The target is a winged helix-turn-helix domain-containing protein from Hyphomicrobiales: MSHDLIFVTEGQLAKRLGLTLDMLKTALPAATQAGFPDPDPLFANRRYWPACSAWLDRRYGLSGSADGPYPPDEQEPWKPKAG

The starting binder is a nanobody (VHH) of 120 residues: QLQLVESGGGLVQAGGSMRLSCAASGTISTYILGWHRQAPGKQRELVARILVGETRYDDSVKGRFTISRDNTKNTVYLQMNSLKVEDTAVYYCAALSTLLILLGPGRFYWGQGTQVTVSS

This is the structural model for those sequences.
């Protein structure tokens, strides 16, 4: 178990996602509407990283739960589209 | 747009080790990277995924497999130790943009796969 940052600032969150802070700030309103974890005032308005990671896993389909780690059969996410 | 090419698969005896590599055609620093596998007649299943320093593993491989990445080489790896016959499958590298998944439904990029065969 790591003692590294369990609660993260927006800057730390951006770094963990491989984004610039500006890119993250642009995406956060949409992510929040979809249920991305909010900052916690009791922890200096930082976000609980395990909840953020779990949210990403659910959208990615990585949990292996009843919803499964896979996208629906009628979608073919493994095929790139011309772009 | 991002192309992924797996390598390193082959035949290995049970108890052995093997390292898979996945070379990406572009910068991977903004992607969730993963390895999936598909045994004959079975559905593709997640093996491991990595998000900038944080890893998750399927319970069947925990303690035996290690996912890692080198952003400077645009490469993701899967070190497989203590291999079992049950690990026999085609292994696929996968990538999903962290920005796009935050904005809405993401799109996976997949490699062509590399065969891993574990013999007893």
């Amino acid at each position: 178990m790591s003692h590294d940052l369990i609660f993260v600032t927006e800057g730390q969150l951006a770094k963990r996602l491989g984004l610039t802070l500006d890119m993250l700030k642009t995406a956060l309103p949409a992510a929040t509407q979809a249920g991305f974890p909010d900052p916690d005032p009791l922890f200096a308005n930082r976000r609980y990283w395990p909840a953020c990671s779990a949210w990403l896993d659910r959208r990615y389909g990585l949990s292996g739960s009843a919803d499964g780690p896979y996208p629906p059969d009628e979608q073919e996410p493994w095929k790139p589209k011309a772009g | 747009q991002l192309q992924l090419v797996e390598s390193g698969g082959g035949l290995v005896q049970a108890g052995g080790s093997m390292r898979l590599s996945c070379a990406a055609s572009g910068t991977i620093s903004t992607y969730i990277l993963g390895w999936h596998r598909q045994a004959p007649g079975k559905q593709r299943e997640l093996v491991a995924r990595i998000l900038v320093g944080e890893t998750r593993y399927d319970d069947s491989v925990k303690g035996r497999f290690t996912i890692s990445r080198d952003n400077t080489k645009n490469t993701v790896y899967l070190q497989m130790n203590s291999l079992k016959v049950e690990d026999t499958a085609v292994y696929y590298c996968a990538a999903l943009s962290t920005l796009l998944i935050l904005l809405g439904p993401g799109r996976f990029y997949w490699g062509q796969g590399t065969q891993v065969t574990v013999s007893s």

The site is mostly helical. Target L17, L19, M23, A27, A31, F36 and W55 offer nonpolar surface to CDR3, while target W49, S53 and D57 offer polar partners to CDR2. Target R59 and Y60 lie near the end of a helix, against CDR3, with Y60 also meeting CDR1.

Residues are numbered sequentially along each chain, not by an antibody scheme. Each mutant is made from the working design, the best so far, and compared with it. All structures, like all gains, losses and neutral results, are computed rather than measured.

## Mutant 1: R56->K

Binder R56, in CDR2, forms a salt bridge with target D57. The change to lysine is predicted to be tolerated, with no clear gain, and is not kept. K56 retains the bridge, rests against D57 and hydrogen bonds to target S53, while the binder shifts and its R44 stops packing against target Y70. Either positive side chain appears to serve.

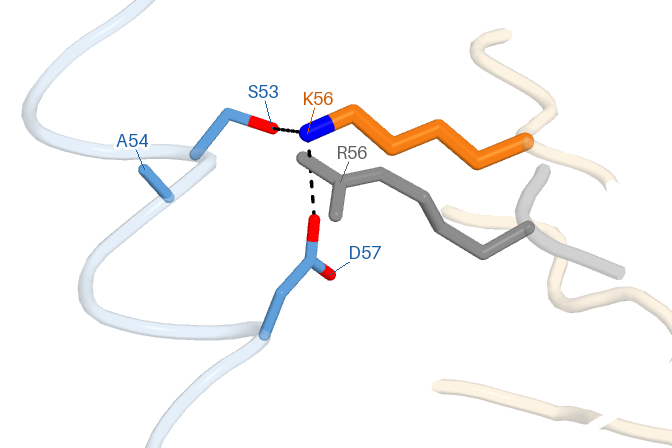
R56->K beside target S53 and D57, with the old side chain gray, the new one orange and target residues blue. Here and below, any dashes link polar atoms that lie close in one sampled model; some don't hold up in repeat predictions, and the text doesn't count them.

## Mutant 2: F108->H

In CDR3, F108 lies against target Y60. Computed binding stays about level with histidine, and the working design keeps phenylalanine. H108 also meets Y60, which suggests that a smaller, more polar ring can supply this contact.

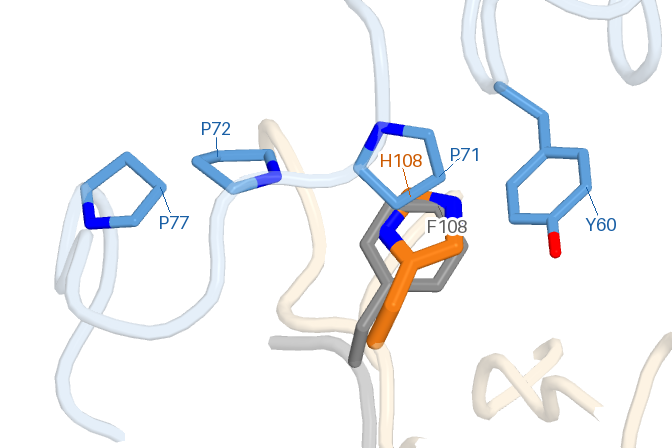
F108->H with target Y60, P71, P72 and P77.

## Mutant 3: L51->R

L51 of CDR2 contacts target W49. With arginine here, the nanobody is predicted to bind worse. Its placement is uncertain, but a long, charged side chain is plausibly a poor substitute for compact nonpolar packing against the indole.

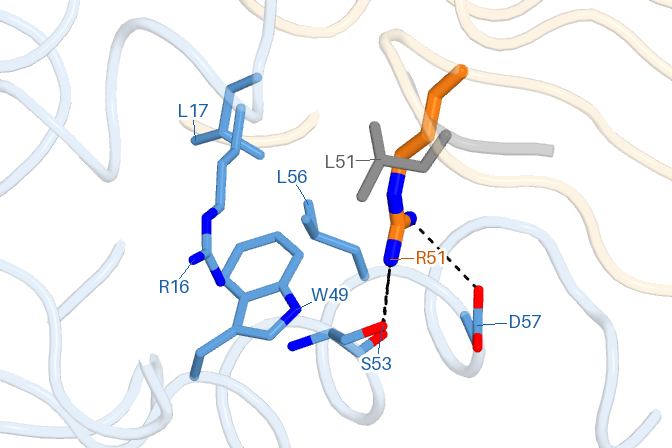
L51->R among target R16, L17, W49 and L56.

## Mutant 4: G104->W

The backbone of G104, in CDR3, hydrogen bonds to target R59. Tryptophan is expected to reduce affinity, and no reliable complex emerges. Glycine may allow a loop shape that presents the backbone to R59, or there may be no room for a large ring.

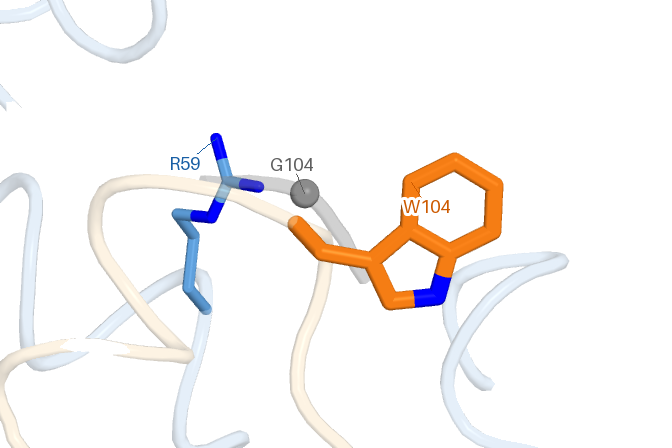
G104->W next to target R59.

## Mutant 5: E54->D

CDR2 residue E54 hydrogen bonds to target W49 and S53 and leans on W49. Shortening it to aspartate is predicted to be tolerated, and E54 stays. D54 loses the hydrogen bond to W49 but still touches the ring and bonds to S53, so the lost bond seems dispensable.

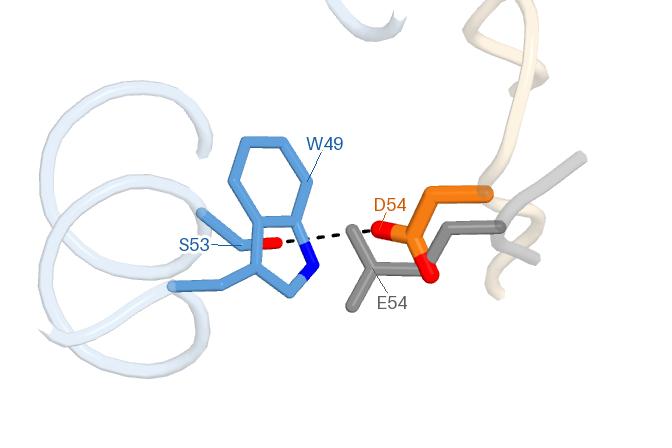
E54->D with target W49 and S53.

## Mutant 6: I32->W

I32, in CDR1, sits against target Y60. The tryptophan mutant underperforms in silico and cannot be placed with confidence. Binder L96 and F108 also border that tyrosine, so an indole may overcrowd the space.

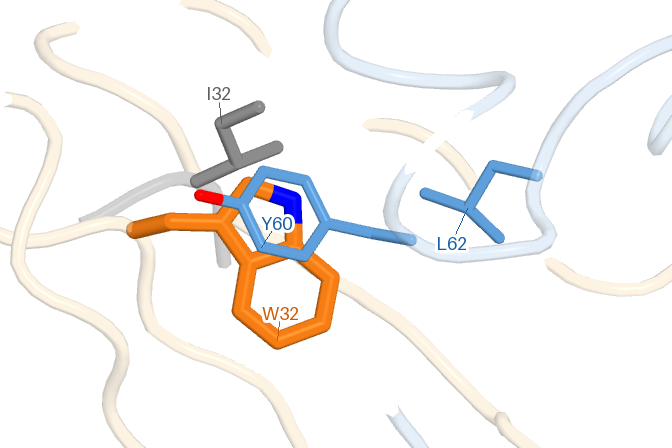
I32->W near target Y60 and L62.

## Mutant 7: T30->N/A94->I/I101->Y

T30 of CDR1 contacts target G18 and L19. In CDR3, A94 only grazes target Y60, while I101 lies against target R59 and Y60 and bonds to R59 through its backbone. Computed binding goes down for the combination, leaving the new contacts unresolved. Added bulk near Y60 is a possible cause, though no single change can be blamed.

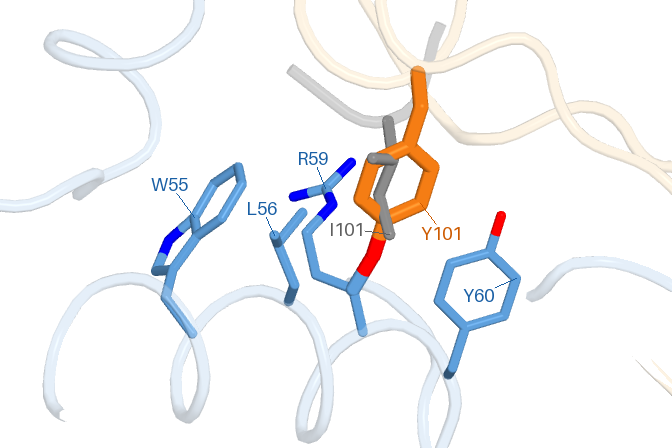
I101->Y with target W55, L56, R59 and Y60.

## Mutant 8: R49->Y

R49, in CDR2, forms a salt bridge with target D57, hydrogen bonds to target S53 and touches target L62. Tyrosine is predicted to be damaging. The model gives no dependable arrangement, but a neutral ring cannot replace the charge pairing, which probably contributes.

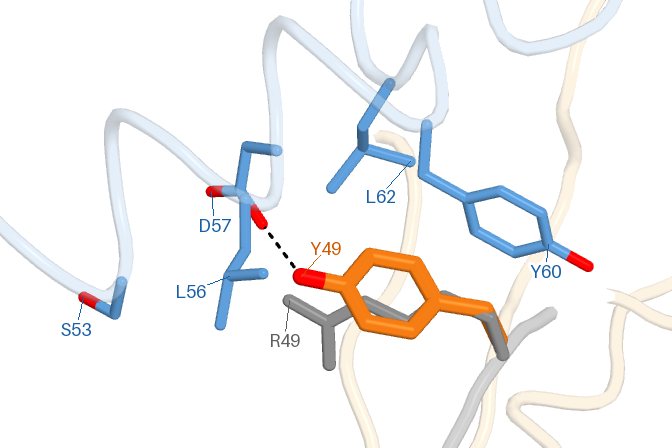
R49->Y among target S53, D57, Y60 and L62.

## Mutant 9: L102->F

CDR3 residue L102 nestles among target A27, A31, F36 and W55, with a backbone-to-backbone hydrogen bond to A31. Phenylalanine is expected to reduce affinity sharply, and the binding geometry becomes uncertain. Both side chains are hydrophobic, so the likely problem is shape: a rigid ring may not fit a hollow that accepts leucine.

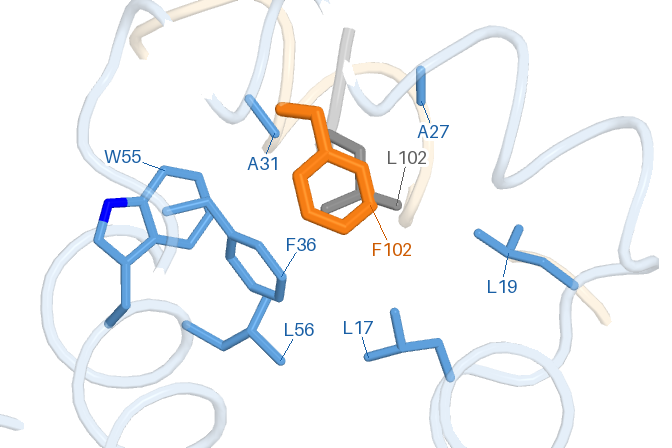
L102->F amid target A27, A31, F36 and W55.

## Mutant 10: R49->H

Histidine replaces the CDR2 arginine that reaches target S53, D57 and L62. This mutant is predicted to bind worse, with no trustworthy placement. Histidine is shorter and mostly uncharged at neutral pH. Together with the tyrosine result, this suggests that the position needs positive charge, reach or both.

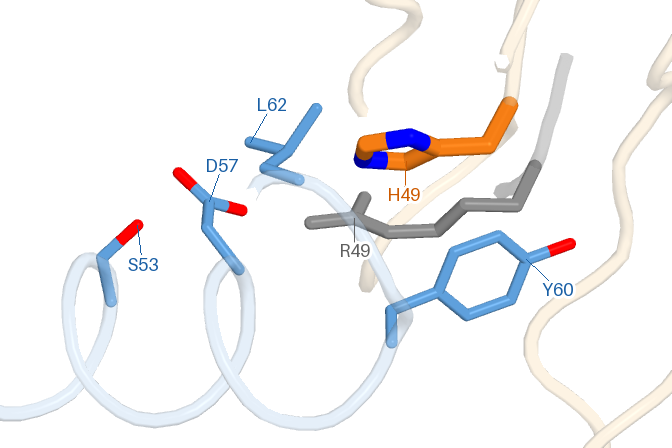
R49->H with target S53, D57, Y60 and L62.

## Mutant 11: R49->N/V52->W/L99->V

In CDR2, R49 engages target S53, D57 and L62, and V52 touches target R16. In CDR3, L99 meets target M23. Computed binding drops steeply when all three change, and the contacts cannot be read reliably. Losing the salt bridge would fit the other R49 results, but extra bulk at binder position 52 or shorter reach at 99 could also matter.

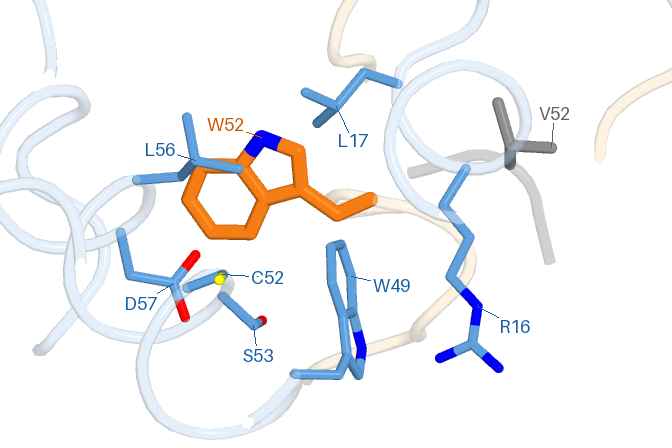
V52->W, laid onto the earlier design's pose, near target R16, L17 and W49.

## Mutant 12: R56->K/T98->V/G106->A

R56 of CDR2 pairs with target D57. In CDR3, T98 touches target L17 and hydrogen bonds to its backbone, while G106 has no consistent target contact. The mutant outperforms in silico and becomes the working design, carrying all three changes forward.

K56 keeps the salt bridge. V98 gives up the hydrogen bond but packs against both target L17 and L19, and A106 still has no regular partner. The binder shifts, bringing its V52 against target L17. Valine is about the size of threonine, with a methyl in place of the hydroxyl, and plausibly suits these leucines better. R56->K alone is neutral, which points toward the CDR3 changes, but an effect of alanine on loop flexibility cannot be separated from that of valine.

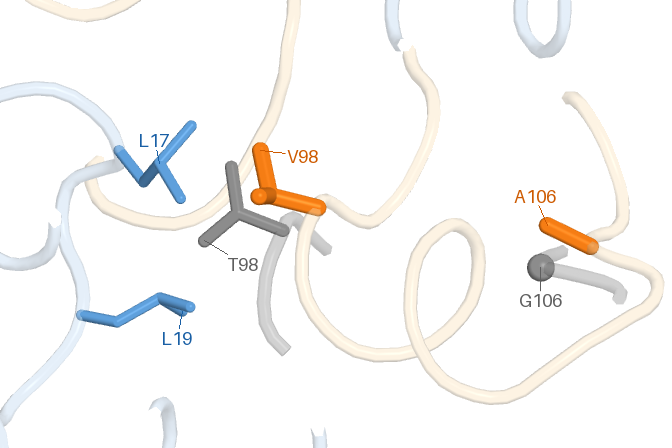
T98->V and G106->A with target L17 and L19.

## Mutant 13: L96->K

L96, in CDR3, rests on target Y60. Lysine is expected to enhance affinity greatly, and it joins the working design.

K96 still packs against Y60 and now hydrogen bonds to the backbone of target R59 and Y60. As the pose adjusts, binder framework residue H36 gains contact with Y60, and binder W110 loses contact with target Y70. Lysine's hydrocarbon stem probably preserves what leucine offers, while its ammonium group reaches backbone carbonyls. Near the C-terminal end of a helix, such carbonyls often lack partners within the helix and favor a positive donor.

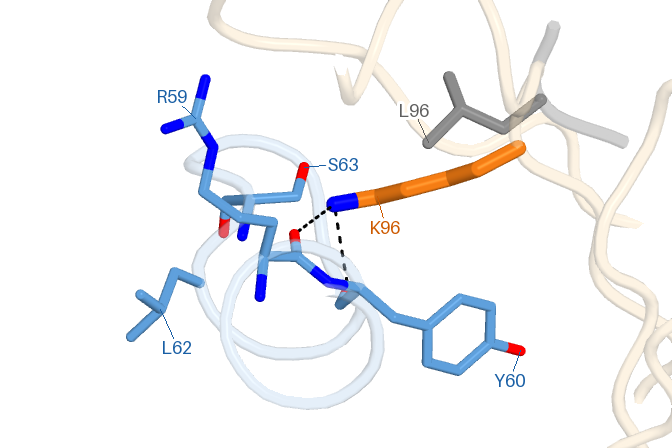
L96->K beside target R59, Y60, L62 and S63.

## Mutant 14: V52->D/I101->Y/F108->S

V52 of CDR2 contacts target R16. In CDR3, I101 touches target R59 and bonds to it through the backbone, and F108 meets target Y60. Together the changes are predicted to be severely damaging, and no convincing complex forms in the model. Lost nonpolar packing is a plausible cause. I101->Y also appears in mutant 7, but never alone, so its share is unknown.

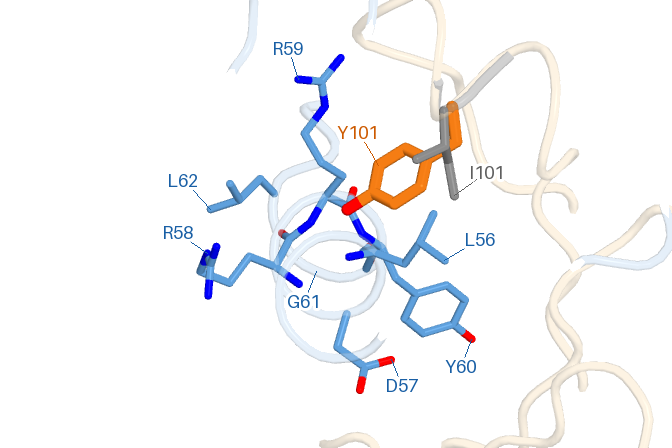
I101->Y, superimposed on the earlier design's pose, with target L56, R59 and Y60.

## Mutant 15: L51->W

In the working design, CDR2 residue L51 touches both target L17 and W49. Computed binding goes far down with tryptophan, and its contacts are uncertain. Since arginine also underperforms here, limited space is a likelier common explanation than charge alone.

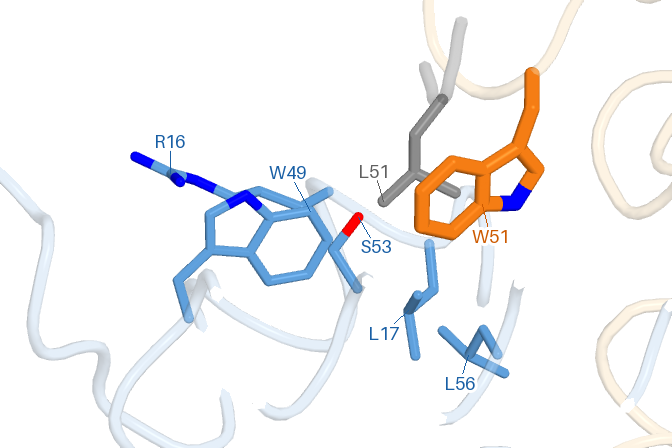
L51->W among target R16, L17, W49 and L56.

## Mutant 16: L99->K

L99 of CDR3 lies against target M23. The lysine mutant is predicted to bind much worse and has no well-defined placement. It probably brings a charge onto nonpolar surface without a partner to offset the loss of water, whereas binder K96 has backbone oxygens within reach.

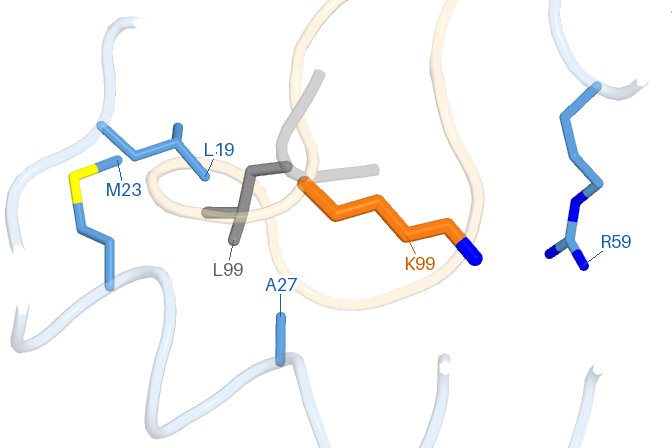
L99->K, overlaid on the earlier design's pose, near target L19, M23 and A27.

## Mutant 17: S29->G/L51->I/L99->F

S29 in CDR1 brushes target L17 and G18, L51 in CDR2 contacts target L17 and W49, and L99 in CDR3 meets target M23. Computed binding is essentially unchanged, so the working design stands.

G29 skims G18, I51 keeps L17 but loses W49, and F99 spreads across target M23, T26 and A27. Binder position 99 apparently has room for a larger hydrophobic group, though gains and losses among the changes may cancel.

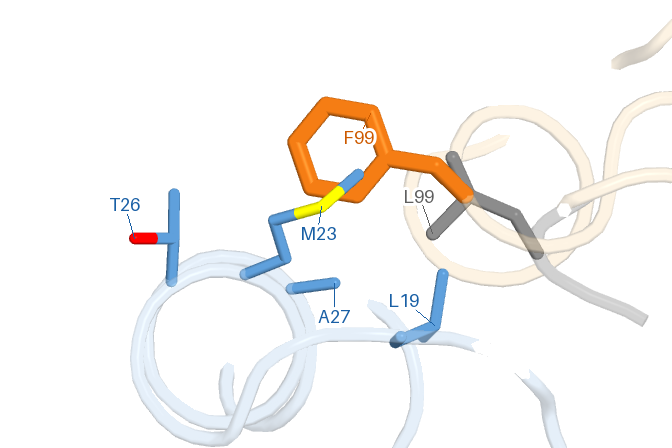
L99->F with target L19, M23, T26 and A27.

## Mutant 18: K56->R/K96->I/F108->A

K56 of CDR2 bonds to target S53 and pairs with target D57. In CDR3, K96 bonds to the backbone of target R59 and Y60, and both K96 and F108 pack against Y60. This mutant underperforms in silico by a wide margin.

R56 keeps only the salt bridge, I96 touches Y60 without the backbone bonds, and A108 makes no lasting contact. The binder moves, and its I101 loses the hydrogen bond to target R59. Arginine and lysine perform alike at position 56 in mutant 1, so the losses around Y60 are the likelier cause, although the two CDR3 changes cannot be disentangled.

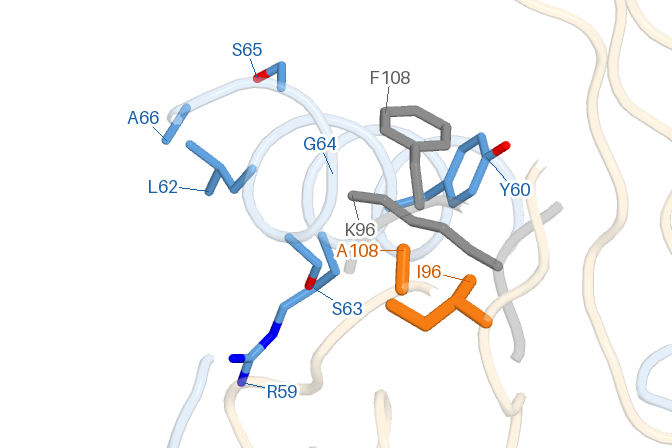
K96->I and F108->A with target R59, Y60 and L62.

## The resulting design

The best design overall is mutant 13, which carries R56->K/L96->K/T98->V/G106->A and is predicted to bind far better than the starting nanobody. Its interface is modelled with confidence and includes a hydrogen bond between binder H36 and target Y60.

Its sequence is: QLQLVESGGGLVQAGGSMRLSCAASGTISTYILGWHRQAPGKQRELVARILVGETKYDDSVKGRFTISRDNTKNTVYLQMNSLKVEDTAVYYCAAKSVLLILLGPARFYWGQGTQVTVSS

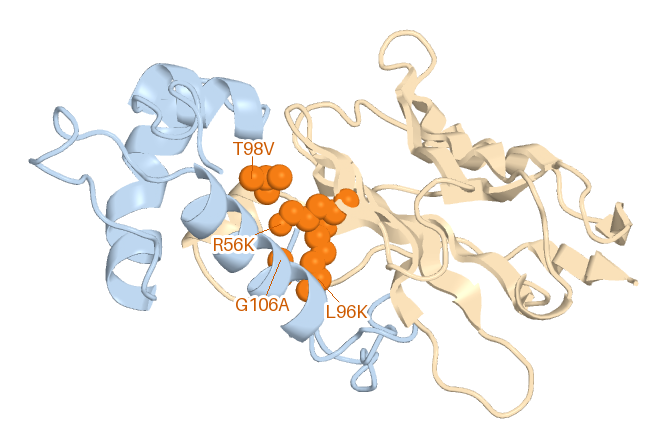
The whole final complex, with the target pale blue, the binder pale orange and side chains that differ from the start as orange spheres.

## What the target wants

The predictions most clearly favor lysine at binder position 96, where it packs against target Y60 and bonds to the backbone of target R59 and Y60. Binder I32, H36, L46 and F108 also surround Y60. A ring at 108, phenylalanine or histidine, is the safer choice, since small residues there appear only in combinations that underperform. Binder I101 and G104 hold target R59 through their backbones and are best retained.

On the nonpolar surface, the predictions favor hydrophobic side chains of suitable size: leucine at binder position 102, leucine or perhaps isoleucine at 51, and leucine or perhaps phenylalanine at 99. Valine at 98 suits target L17 and L19, though its support comes from a combined change. Facing target W49, S53 and D57, the favored binder residues are arginine at 49, either acidic residue at 54, and lysine or arginine at 56.

The computed results argue against tryptophan at binder positions 32, 51 and 104, phenylalanine at 102, arginine at 51, lysine at 99 and neutral replacements for R49. Overall, they favor charge where a polar partner is within reach, and closely fitting nonpolar side chains elsewhere.